# Mutating an antibody Fv against a DUF1971 protein from Endozoicomonas

The antibody in this example covers a surface made of a short helix, the loops on either side of it and several neighbouring strands, where charged side chains lie among aromatic and aliphatic ones. The target is a DUF1971 domain-containing protein from Endozoicomonas, and the sequence shown may be just one domain of it. All structures and binding effects described here are computed, and none has been measured.

Target sequence: MNTLPEHVSAYKKTKLFTSECCPAAFIKEHSTAEGVWGVLHITKGGLVFCDDETGEDTSLTEGEQAVIAPAMRHHLKLEGYAEFFVEFYR

Starting Fv, heavy and light variable domains: VH: QVQLVQSGAEVKKPGASVKVSCKASGYTIAEYDMSWVRQAPGQGLEWMGWILPEFEMISYNQKLQGRVTMTTDTSTSTAYMELRSLRSDDTAVYYCARDLDNPSGAMGYWGQGTLVTVSS VL: DIVMTQSPDSLAVSLGERATINCKSSQSLYFSNFKKNYLTWYQQKPGQPPKLLIYWASTRASGVPDRFSGSGSGTDFTLTISSLQAEDVAVYYCQSNLLSPSTFGQGTKLEIK

Here is the predicted structure of the unmutated complex.
């Protein structure tokens, strides 16, 4: 799992999404914009964070998070109910 | 209403880069997926990627071998697609297209197209 | 990658007759979270950008005549023009939007017989 560099600062976060009402873009392979780190936060239930670079899947539940490095290809699998949001750093 | 107006035709030599612009009007550019699609003469359509600025999301067609960069300038409501290390088989009409107001991924609004010709 | 295969490559149909274009995907396009098939149809006339016809396999886009309909699910999809008009001469493309990369079929050229 990636960790945030010490020199980046938060500048934006999304509204809260649910697995039943979120942009379809989350389940398609994508990356963050150039130079942008993301932190995915799970606030309820669970989902699977899929690293499309390595093929490694990580199950995340309430209170857990994943760090998304710039240019890292990934997507989410929404196998059950989840609530989540993303914070962006640069 | 929604309009997408692209920059004019370009002629390039192999090894150069091209940056095609797509000026959006009638909506807030950051809020919708903007896709880029190209079509070589007499050929079918090829998806190049999409960008969704509101959520810092980008997806590229990996077959373009990391040669493509898509960006958005929200202050001018303009999307850009840059293709580097041009080859003769990059000769095509390049389109920008915006998704519908639903999560179907269907591209309901298209620019007029920009012809890019790569020749020695 | 999802391979989209259209059939036939070209089709000649008399005015007022039914035209049928098939599209087959190498993987299911059904997305269970929204209960939709992510298959889209476009029409393209010479010198023009593509025009959206059908999305979610069977939903007609705004302004598209009733003679256009889409059907199918999973991996097998059909575009039907119930009564061909002269202005329907074009190339028709199906597209998958479910997985990356998004891919198009090779196109089907529709002509008047």
């Amino acid at each position: 799992m990636n960790t945030l560099p010490e020199h980046v600062s938060a500048y934006k976060k999304t509204k809260l999404f649910t697995s039943e009402c979120c942009p379809a873009a989350f389940i398609k392979e994508h990356s963050t914009a150039e130079g942008v780190w993301g932190v995915l936060h799970i606030t309820k239930g669970g989902l699977v964070f899929c690293d499309d670079e390595t093929g490694e899947d990580t199950s995340l539940t309430e209170g857990e998070q994943a760090v998304i490095a710039p240019a890292m290809r990934h997507h989410l699998k929404l196998e059950g109910y989840a609530e989540f949001f993303v914070e962006f750093y640069r | 209403q929604v309009q997408l107006v692209q920059s004019g035709a370009e002629v390039k030599k192999p090894g150069a880069s091209v940056k095609v612009s797509c000026k959006a009007s009638g909506y807030t550019i950051a809020e919708y997926d903007m896709s880029w699609v190209r079509q070589a003469p007499g050929q079918g359509l090829e998806w190049m990627g999409w960008i969704l600025p509101e959520f810092e999301m980008i997806s590229y067609n990996q077959k373009l071998q990391g040669r493509v960069t898509m960006t958005t300038d929200t202050s001018t409501s303009t999307a850009y697609m840059e293709l580097r290390s041009l080859r003769s088989d990059d000769t095509a009409v390049y389109y920008c297209a915006r998704d519908l107001d639903n999560p179907s991924g269907a591209m309901g609004y298209w620019g007029q197209g920009t012809l890019v010709t790569v020749s020695s | 990658d999802i391979v989209m295969t259209q059939s036939p490559d070209s089709l000649a149909v008399s005015l007022g007759e039914r035209a049928t274009i098939n599209c087959k995907s190498s993987q299911s396009l059904y997305f269970s979270n929204f209960k939709k098939n992510y298959l889209t149809w476009y029409q393209q006339k010479p010198g023009q950008p593509p025009k959206l016809l059908i999305y979610w396999a069977s939903t007609r886009a705004s302004g598209v005549p009733d003679r256009f309909s889409g059907s199918g699910s999973g991996t097998d999809f059909t575009l039907t023009i119930s009564s061909l008009q002269a202005e329907d001469v074009a190339v028709y493309y199906c597209q998958s939007n479910l997985l990356s990369p998004s891919t198009f079929g090779q196109g089907t050229k529709l002509e008047i017989k």

Residues are numbered sequentially along each chain, without an antibody numbering scheme. In the starting model, heavy-chain CDR-H2 runs along the target from Y11 and K12 to the stretch between A25 and A33, while the light chain lies near target E20, I27, E29 and L78. Each design is made from the running best and compared with it, beginning with the starting Fv.

1. The first design carries light-chain F34->Y in CDR-L1, where the phenylalanine rests against target E20. The mutation is predicted to weaken binding greatly, and the starting Fv remains the running best. The tyrosine lies against target I27 and L78 instead, and light-chain F31 loses its own contact with I27. Farther away, heavy-chain I58 leaves target A33, while heavy-chain D99 gains a salt bridge to target K28. One added hydroxyl thus seems to shift the fit of both chains, at a cost that the new salt bridge does not repay.

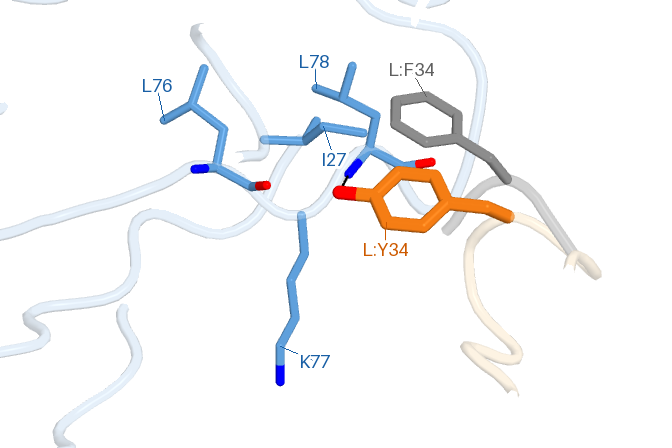
Light-chain F34->Y near target I27, L76, K77 and L78, with the old binder laid onto the new pose and, as in all close-ups, the old side chain gray, the new one orange and target residues blue. These views use one predicted model apiece and draw its polar contacts as dashes; a bond that most other predictions lack is treated as absent in the text.

2. Next comes heavy-chain E56->D + N102->T. E56, in CDR-H2, hydrogen-bonds to target Y11, forms a salt bridge with K12 and lies against K12, V36 and F88, while its backbone pairs with that of target A33. N102, in CDR-H3, has no lasting contact with the target. The pair is predicted to be very harmful and is discarded. The complex cannot be modelled reliably, so there are no new contacts to inspect. Shortening the well-connected glutamate is the likelier cause, although this design cannot separate the two mutations.

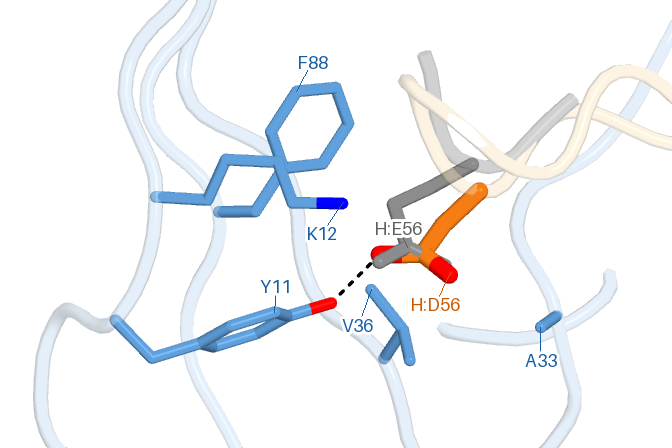
Heavy-chain E56->D, shown with target Y11, K12, A33, V36 and F88.

3. Heavy-chain E56->L + light-chain S100->Y changes the same glutamate, the partner of target Y11 and K12, along with a CDR-L3 serine that touches target E29. A large reduction in affinity is expected, and the running best is unchanged. No dependable binding arrangement emerges. Leucine can make neither the salt bridge nor the side-chain hydrogen bond, and tyrosine needs much more room than serine, so either mutation could be responsible.

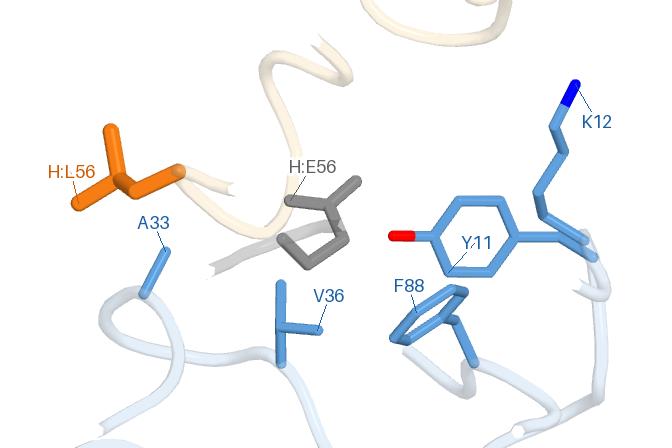
Heavy-chain E56->L beside target Y11, K12, A33, V36 and F88.

4. In CDR-H2, heavy-chain F55->Y adds a hydroxyl to a ring that sits against target T14, F17 and P23. This is predicted to strengthen binding, and the design becomes the running best. Tyrosine touches the same residues and makes no new hydrogen bond, so the contacts do not explain the gain. They do show that this largely nonpolar patch has room for the slightly longer side chain.

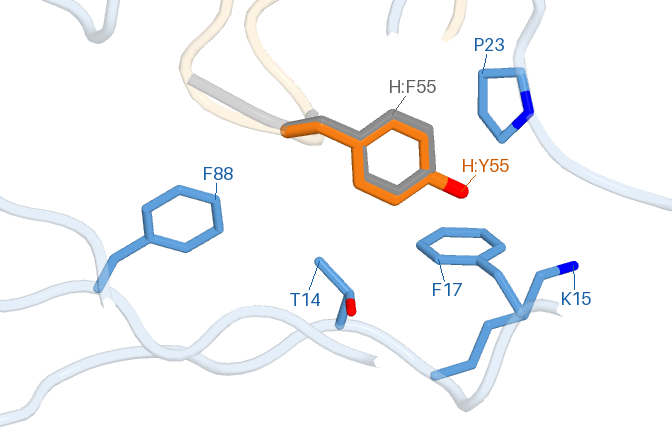
Heavy-chain F55->Y among target T14, K15, F17, P23 and F88.

5. With Y55 in place, heavy-chain E56->K reverses the charge that faces target K12 and Y11. The mutation is predicted to impair binding severely and is not kept. The model gives no trustworthy placement of the antibody. A reasonable inference is that removing the salt bridge and putting a positive charge beside K12 turns an attraction into a repulsion.

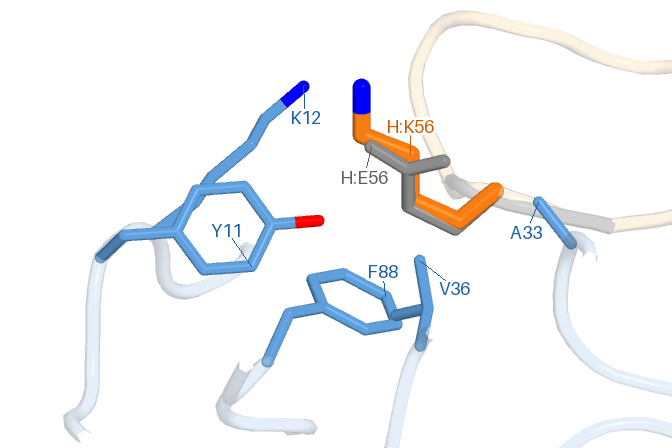
Heavy-chain E56->K, with target Y11, K12, A33, V36 and F88 around it.

6. Heavy-chain E56->D + light-chain S100->G shortens the acid that meets target Y11, K12, V36 and F88, and removes the serine side chain next to target E29. Together they are expected to hurt badly, so the running best stands. In this model the aspartate keeps the hydrogen bond to Y11, the salt bridge to K12, the backbone bond to A33 and the contact with F88. However, it no longer nestles against K12 or V36, and the glycine only grazes E29. Heavy-chain I58 also shifts its side-chain contact from target A33 to S31. The polar bonds appear insufficient once the close fit is lost, although the two mutations cannot be weighed separately here.

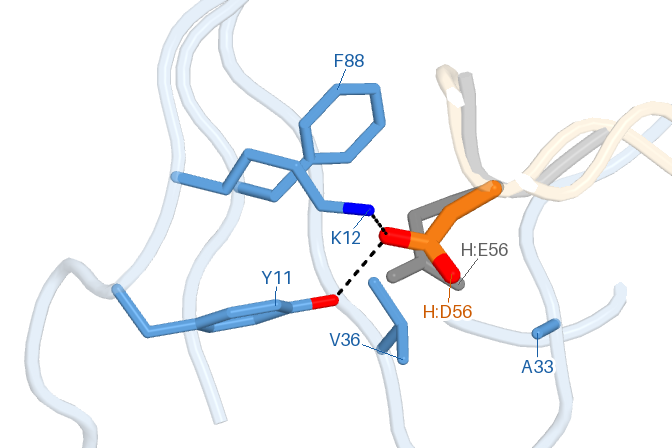
Heavy-chain E56->D and the nearby target residues Y11, K12, A33, V36 and F88.

7. Heavy-chain E56->V, made alone, puts a short, branched hydrocarbon where glutamate has both polar partners (target Y11 and K12) and nonpolar neighbours (V36 and F88). It is predicted to weaken binding sharply and is set aside. Valine keeps the backbone hydrogen bond to target A33 and touches A33, V36 and F88, but the interactions with Y11 and K12 are gone. Nonpolar contact alone apparently cannot replace what the carboxylate provides.

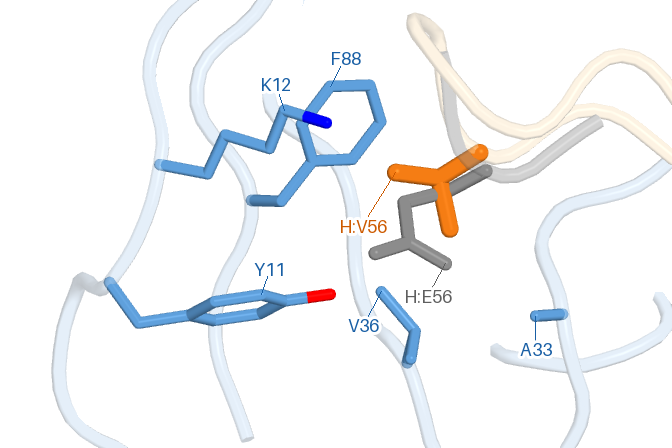
Heavy-chain E56->V next to target Y11, K12, A33, V36 and F88.

8. One position along CDR-H2, heavy-chain M57->N replaces a methionine that lies against target A25, F26 and H30. The prediction is that this is very harmful, and methionine stays. The antibody's position on the target becomes uncertain. Asparagine is shorter and polar, so it probably fills this mostly hydrophobic site poorly and gives up water without finding hydrogen-bond partners in return.

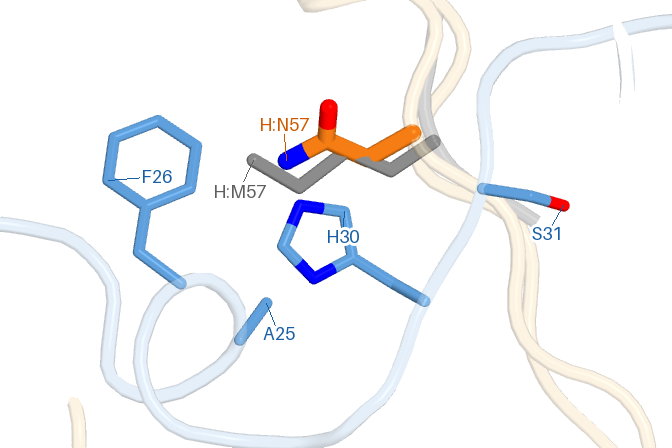
Heavy-chain M57->N, shown with target A25, F26, H30 and S31.

9. Heavy-chain E56->D is now made on its own, keeping the charge that faces target Y11 and K12 while taking one methylene from the chain beside V36 and F88. It is expected to reduce affinity greatly, and the running best keeps its glutamate. No reliable complex is obtained. This mutation is therefore enough to account for the losses in designs 2 and 6, which leaves the effects of heavy-chain N102->T and light-chain S100->G unknown. The site seems to require glutamate's reach as well as its charge.

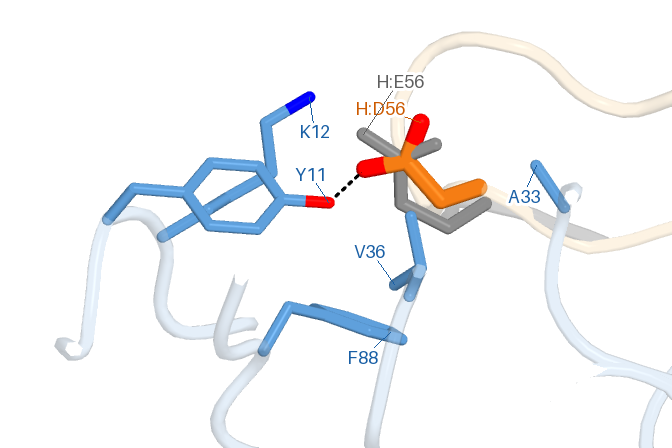
Heavy-chain E56->D in the site formed by target Y11, K12, A33, V36 and F88.

10. Light-chain L98->K introduces a charge in CDR-L3, where leucine contacts target I27. The mutation is predicted to be harmless but brings no gain, so it is not carried forward. Lysine only brushes target I27 and K28, and light-chain N33 loses its hydrogen bond to the backbone of target L78. Both the leucine contact and that hydrogen bond appear to contribute little in this background.

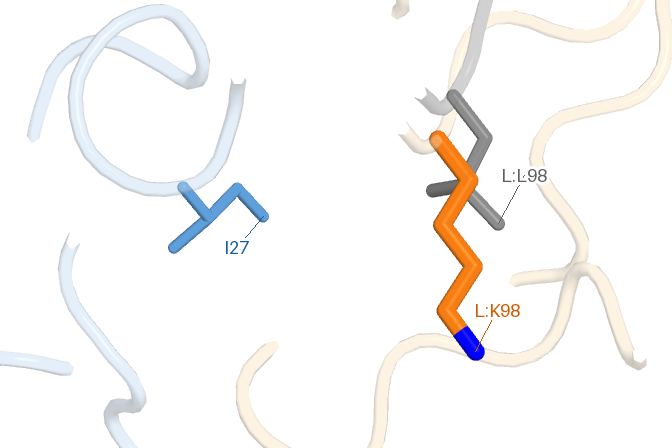
Light-chain L98->K beside target I27.

11. Heavy-chain S59->Y enlarges a CDR-H2 serine that hydrogen-bonds to the backbone of target E29 and touches H30. The change is expected to hurt, and serine is retained. Tyrosine lies against both E29 and H30, but the hydrogen bond disappears, as does the contact between heavy-chain W50 and target K28. The ring probably carries its hydroxyl too far out to reach the backbone, and its bulk may disturb the neighbouring fit.

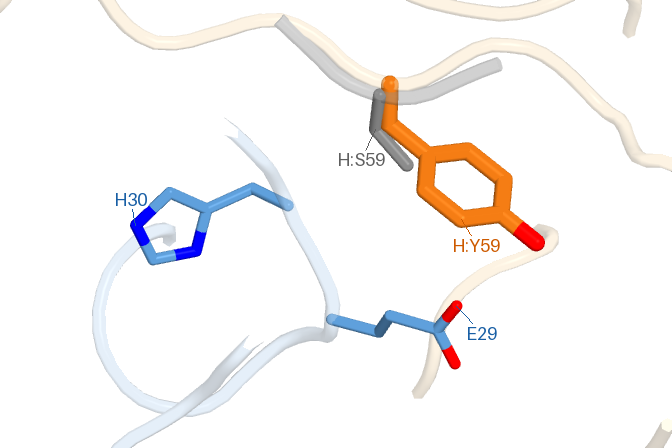
Heavy-chain S59->Y against target E29 and H30.

12. Heavy-chain P53->L alters a CDR-H2 proline that makes only glancing contact with target K12. Binding is predicted to be impaired, so the running best is unchanged. Leucine makes the same marginal contact, which leaves the loss unexplained at the interface. Proline restricts the backbone and may help hold the loop in the shape that presents heavy-chain Y55, E56 and M57.

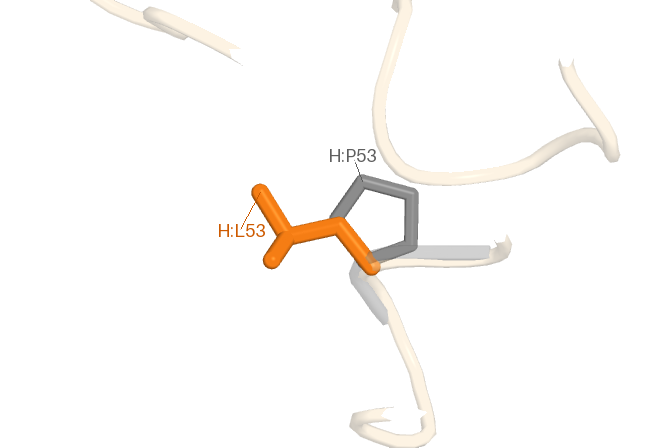
Heavy-chain P53->L, with no target residue near enough to be drawn.

13. Heavy-chain Y55->T + S59->T places threonine at two CDR-H2 positions. The tyrosine covers target T14, F17 and P23, and the serine touches H30 and bonds to the backbone of E29. The combination is predicted to be very harmful and is dropped. The modelling settles on no credible complex. Threonine may be too small to cover the patch under position 55, or its branch may crowd position 59, and neither mutation is tested alone.

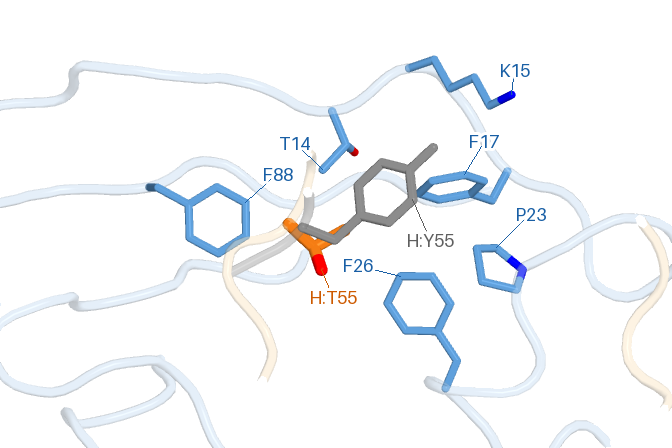
Heavy-chain Y55->T near target T14, K15, F17, P23, F26 and F88.

14. In CDR-H3, heavy-chain G105->E adds a side chain at a position with no persistent target contact. This is expected to enhance affinity, and the design becomes the running best, now with heavy-chain Y55 and E105. The glutamate lies against target A24 and forms a salt bridge with K28, and light-chain L98 also comes into contact with K28. The gain probably comes from reaching a complementary charge from an unused position, without giving up existing contacts.

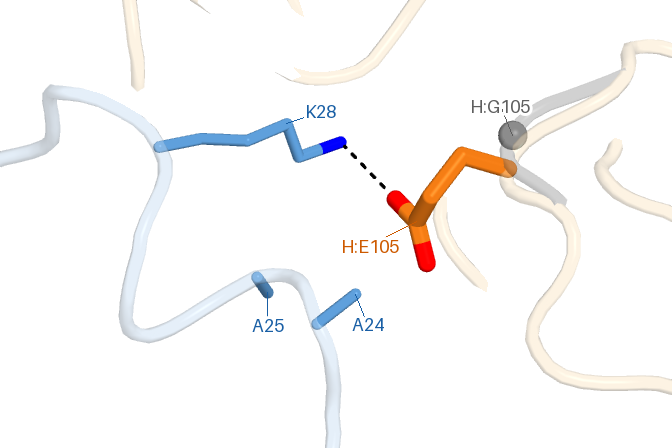
Heavy-chain G105->E, shown with target A24, A25 and K28.

15. Heavy-chain A30->T changes a CDR-H1 alanine that makes no regular contact with the target. No appreciable effect on binding is predicted, and the alanine is kept. Threonine does not engage the target either, so its added hydroxyl and methyl groups presumably have nothing there to act on.

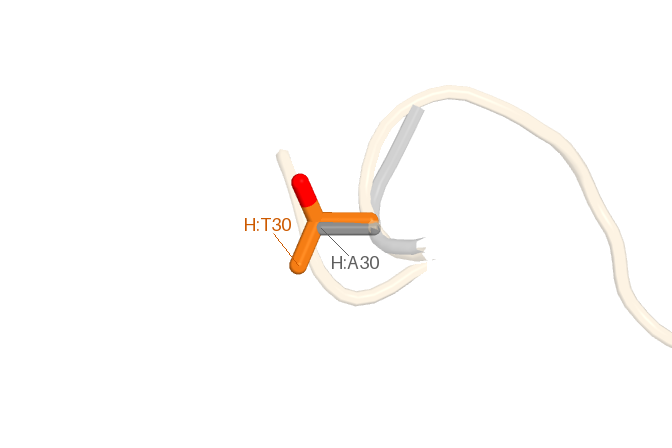
Heavy-chain A30->T, which has no target residue close enough to draw.

16. Heavy-chain D33->E + light-chain L99->G lengthens a CDR-H1 acid that already forms a salt bridge with target K28, and removes a CDR-L3 side chain that has no stable target contact. The pair is predicted to improve binding, and both mutations join the running best. E33 keeps the salt bridge, G99 stays clear of the target, and light-chain F34 gains a contact with target A24. The longer acid may meet K28 at a better angle, or glycine may let the light chain settle closer. Because the mutations come together, neither can be credited alone.

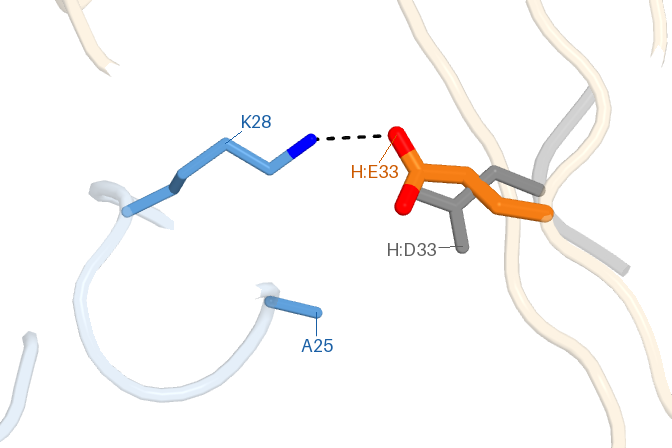
Heavy-chain D33->E beside target A25 and K28.

17. Light-chain F31->R + N33->S changes two CDR-L1 residues, which touch target I27 and L78 respectively. The predicted effect is neutral, so the running best stays as it is. Arginine still contacts I27, while serine touches I27 and L78 and hydrogen-bonds to the L78 backbone. New hydrogen bonds join light-chain S32 to target E79 and heavy-chain E105 to the backbone of target A25, and light-chain F34 reaches target C22. Meanwhile, light-chain L98 loses contact with target I27 and K28. Gains and losses may cancel, a reminder that additional hydrogen bonds need not raise predicted affinity.

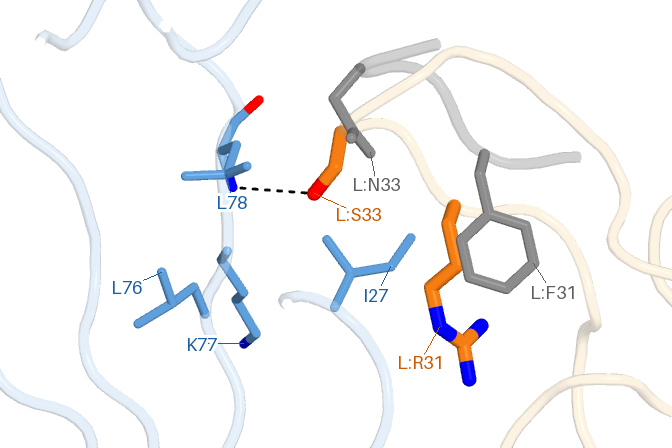
Light-chain F31->R + N33->S near target I27, L76, K77 and L78.

18. Heavy-chain Y55->L exchanges the aromatic ring over target T14, F17 and P23 for an aliphatic side chain. It is predicted to be harmless, with no clear advantage, and tyrosine is retained. Leucine covers the same residues and also reaches target F26. Neither the ring nor its hydroxyl seems essential, then, provided a sizeable hydrophobic group fills the patch. Why tyrosine is favored over phenylalanine remains unclear.

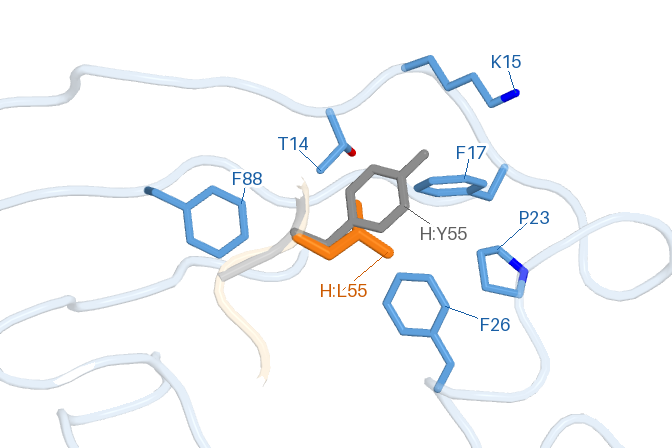
Heavy-chain Y55->L among target T14, K15, F17, P23, F26 and F88.

The overall best is design 16, which carries heavy-chain D33->E + F55->Y + G105->E and light-chain L99->G. It is predicted to bind much more strongly than the starting Fv, and its interface is modelled with confidence.

Final Fv: VH: QVQLVQSGAEVKKPGASVKVSCKASGYTIAEYEMSWVRQAPGQGLEWMGWILPEYEMISYNQKLQGRVTMTTDTSTSTAYMELRSLRSDDTAVYYCARDLDNPSEAMGYWGQGTLVTVSS VL: DIVMTQSPDSLAVSLGERATINCKSSQSLYFSNFKKNYLTWYQQKPGQPPKLLIYWASTRASGVPDRFSGSGSGTDFTLTISSLQAEDVAVYYCQSNLGSPSTFGQGTKLEIK

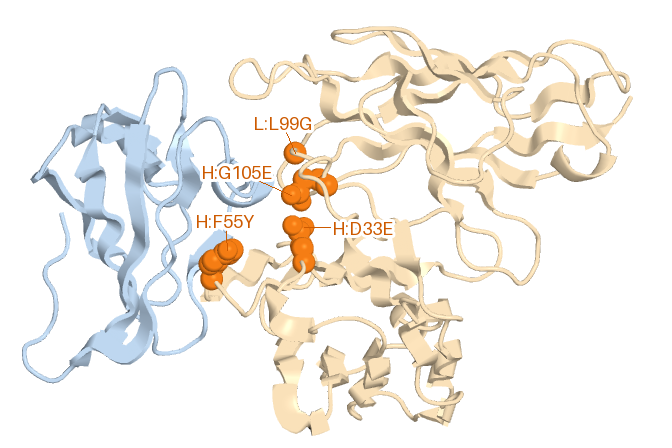
The whole final complex, with the target in pale blue, the binder in pale orange and the side chains that differ from the start as orange spheres.

Against this target, the predictions favor an interface carried by CDR-H2, whose backbone hydrogen-bonds to target K12, S31 and A33. Heavy-chain position 56 needs glutamate, which joins Y11 and K12 while lying against V36 and F88. Aspartate, valine and lysine are each strongly disfavored there. Position 57 favors the long, nonpolar methionine against target A25, F26 and H30, and position 55 favors a large hydrophobic residue, tyrosine or leucine, over T14, F17 and P23. Proline at 53 is best kept, as is the small serine that bonds to the E29 backbone from position 59.

Target K28 offers a second charged anchor, which the favored design meets with glutamates at heavy-chain 33 and 105, the former introduced together with glycine at light-chain 99. Around target I27 and L78, light-chain positions 31, 33 and 98 tolerate the changes tried, but position 34 favors phenylalanine over tyrosine. The predictions argue most clearly against shortening, neutralizing or reversing the acid that faces K12, putting a short polar residue against F26, and trading the hydrogen bond to the E29 backbone for bulk.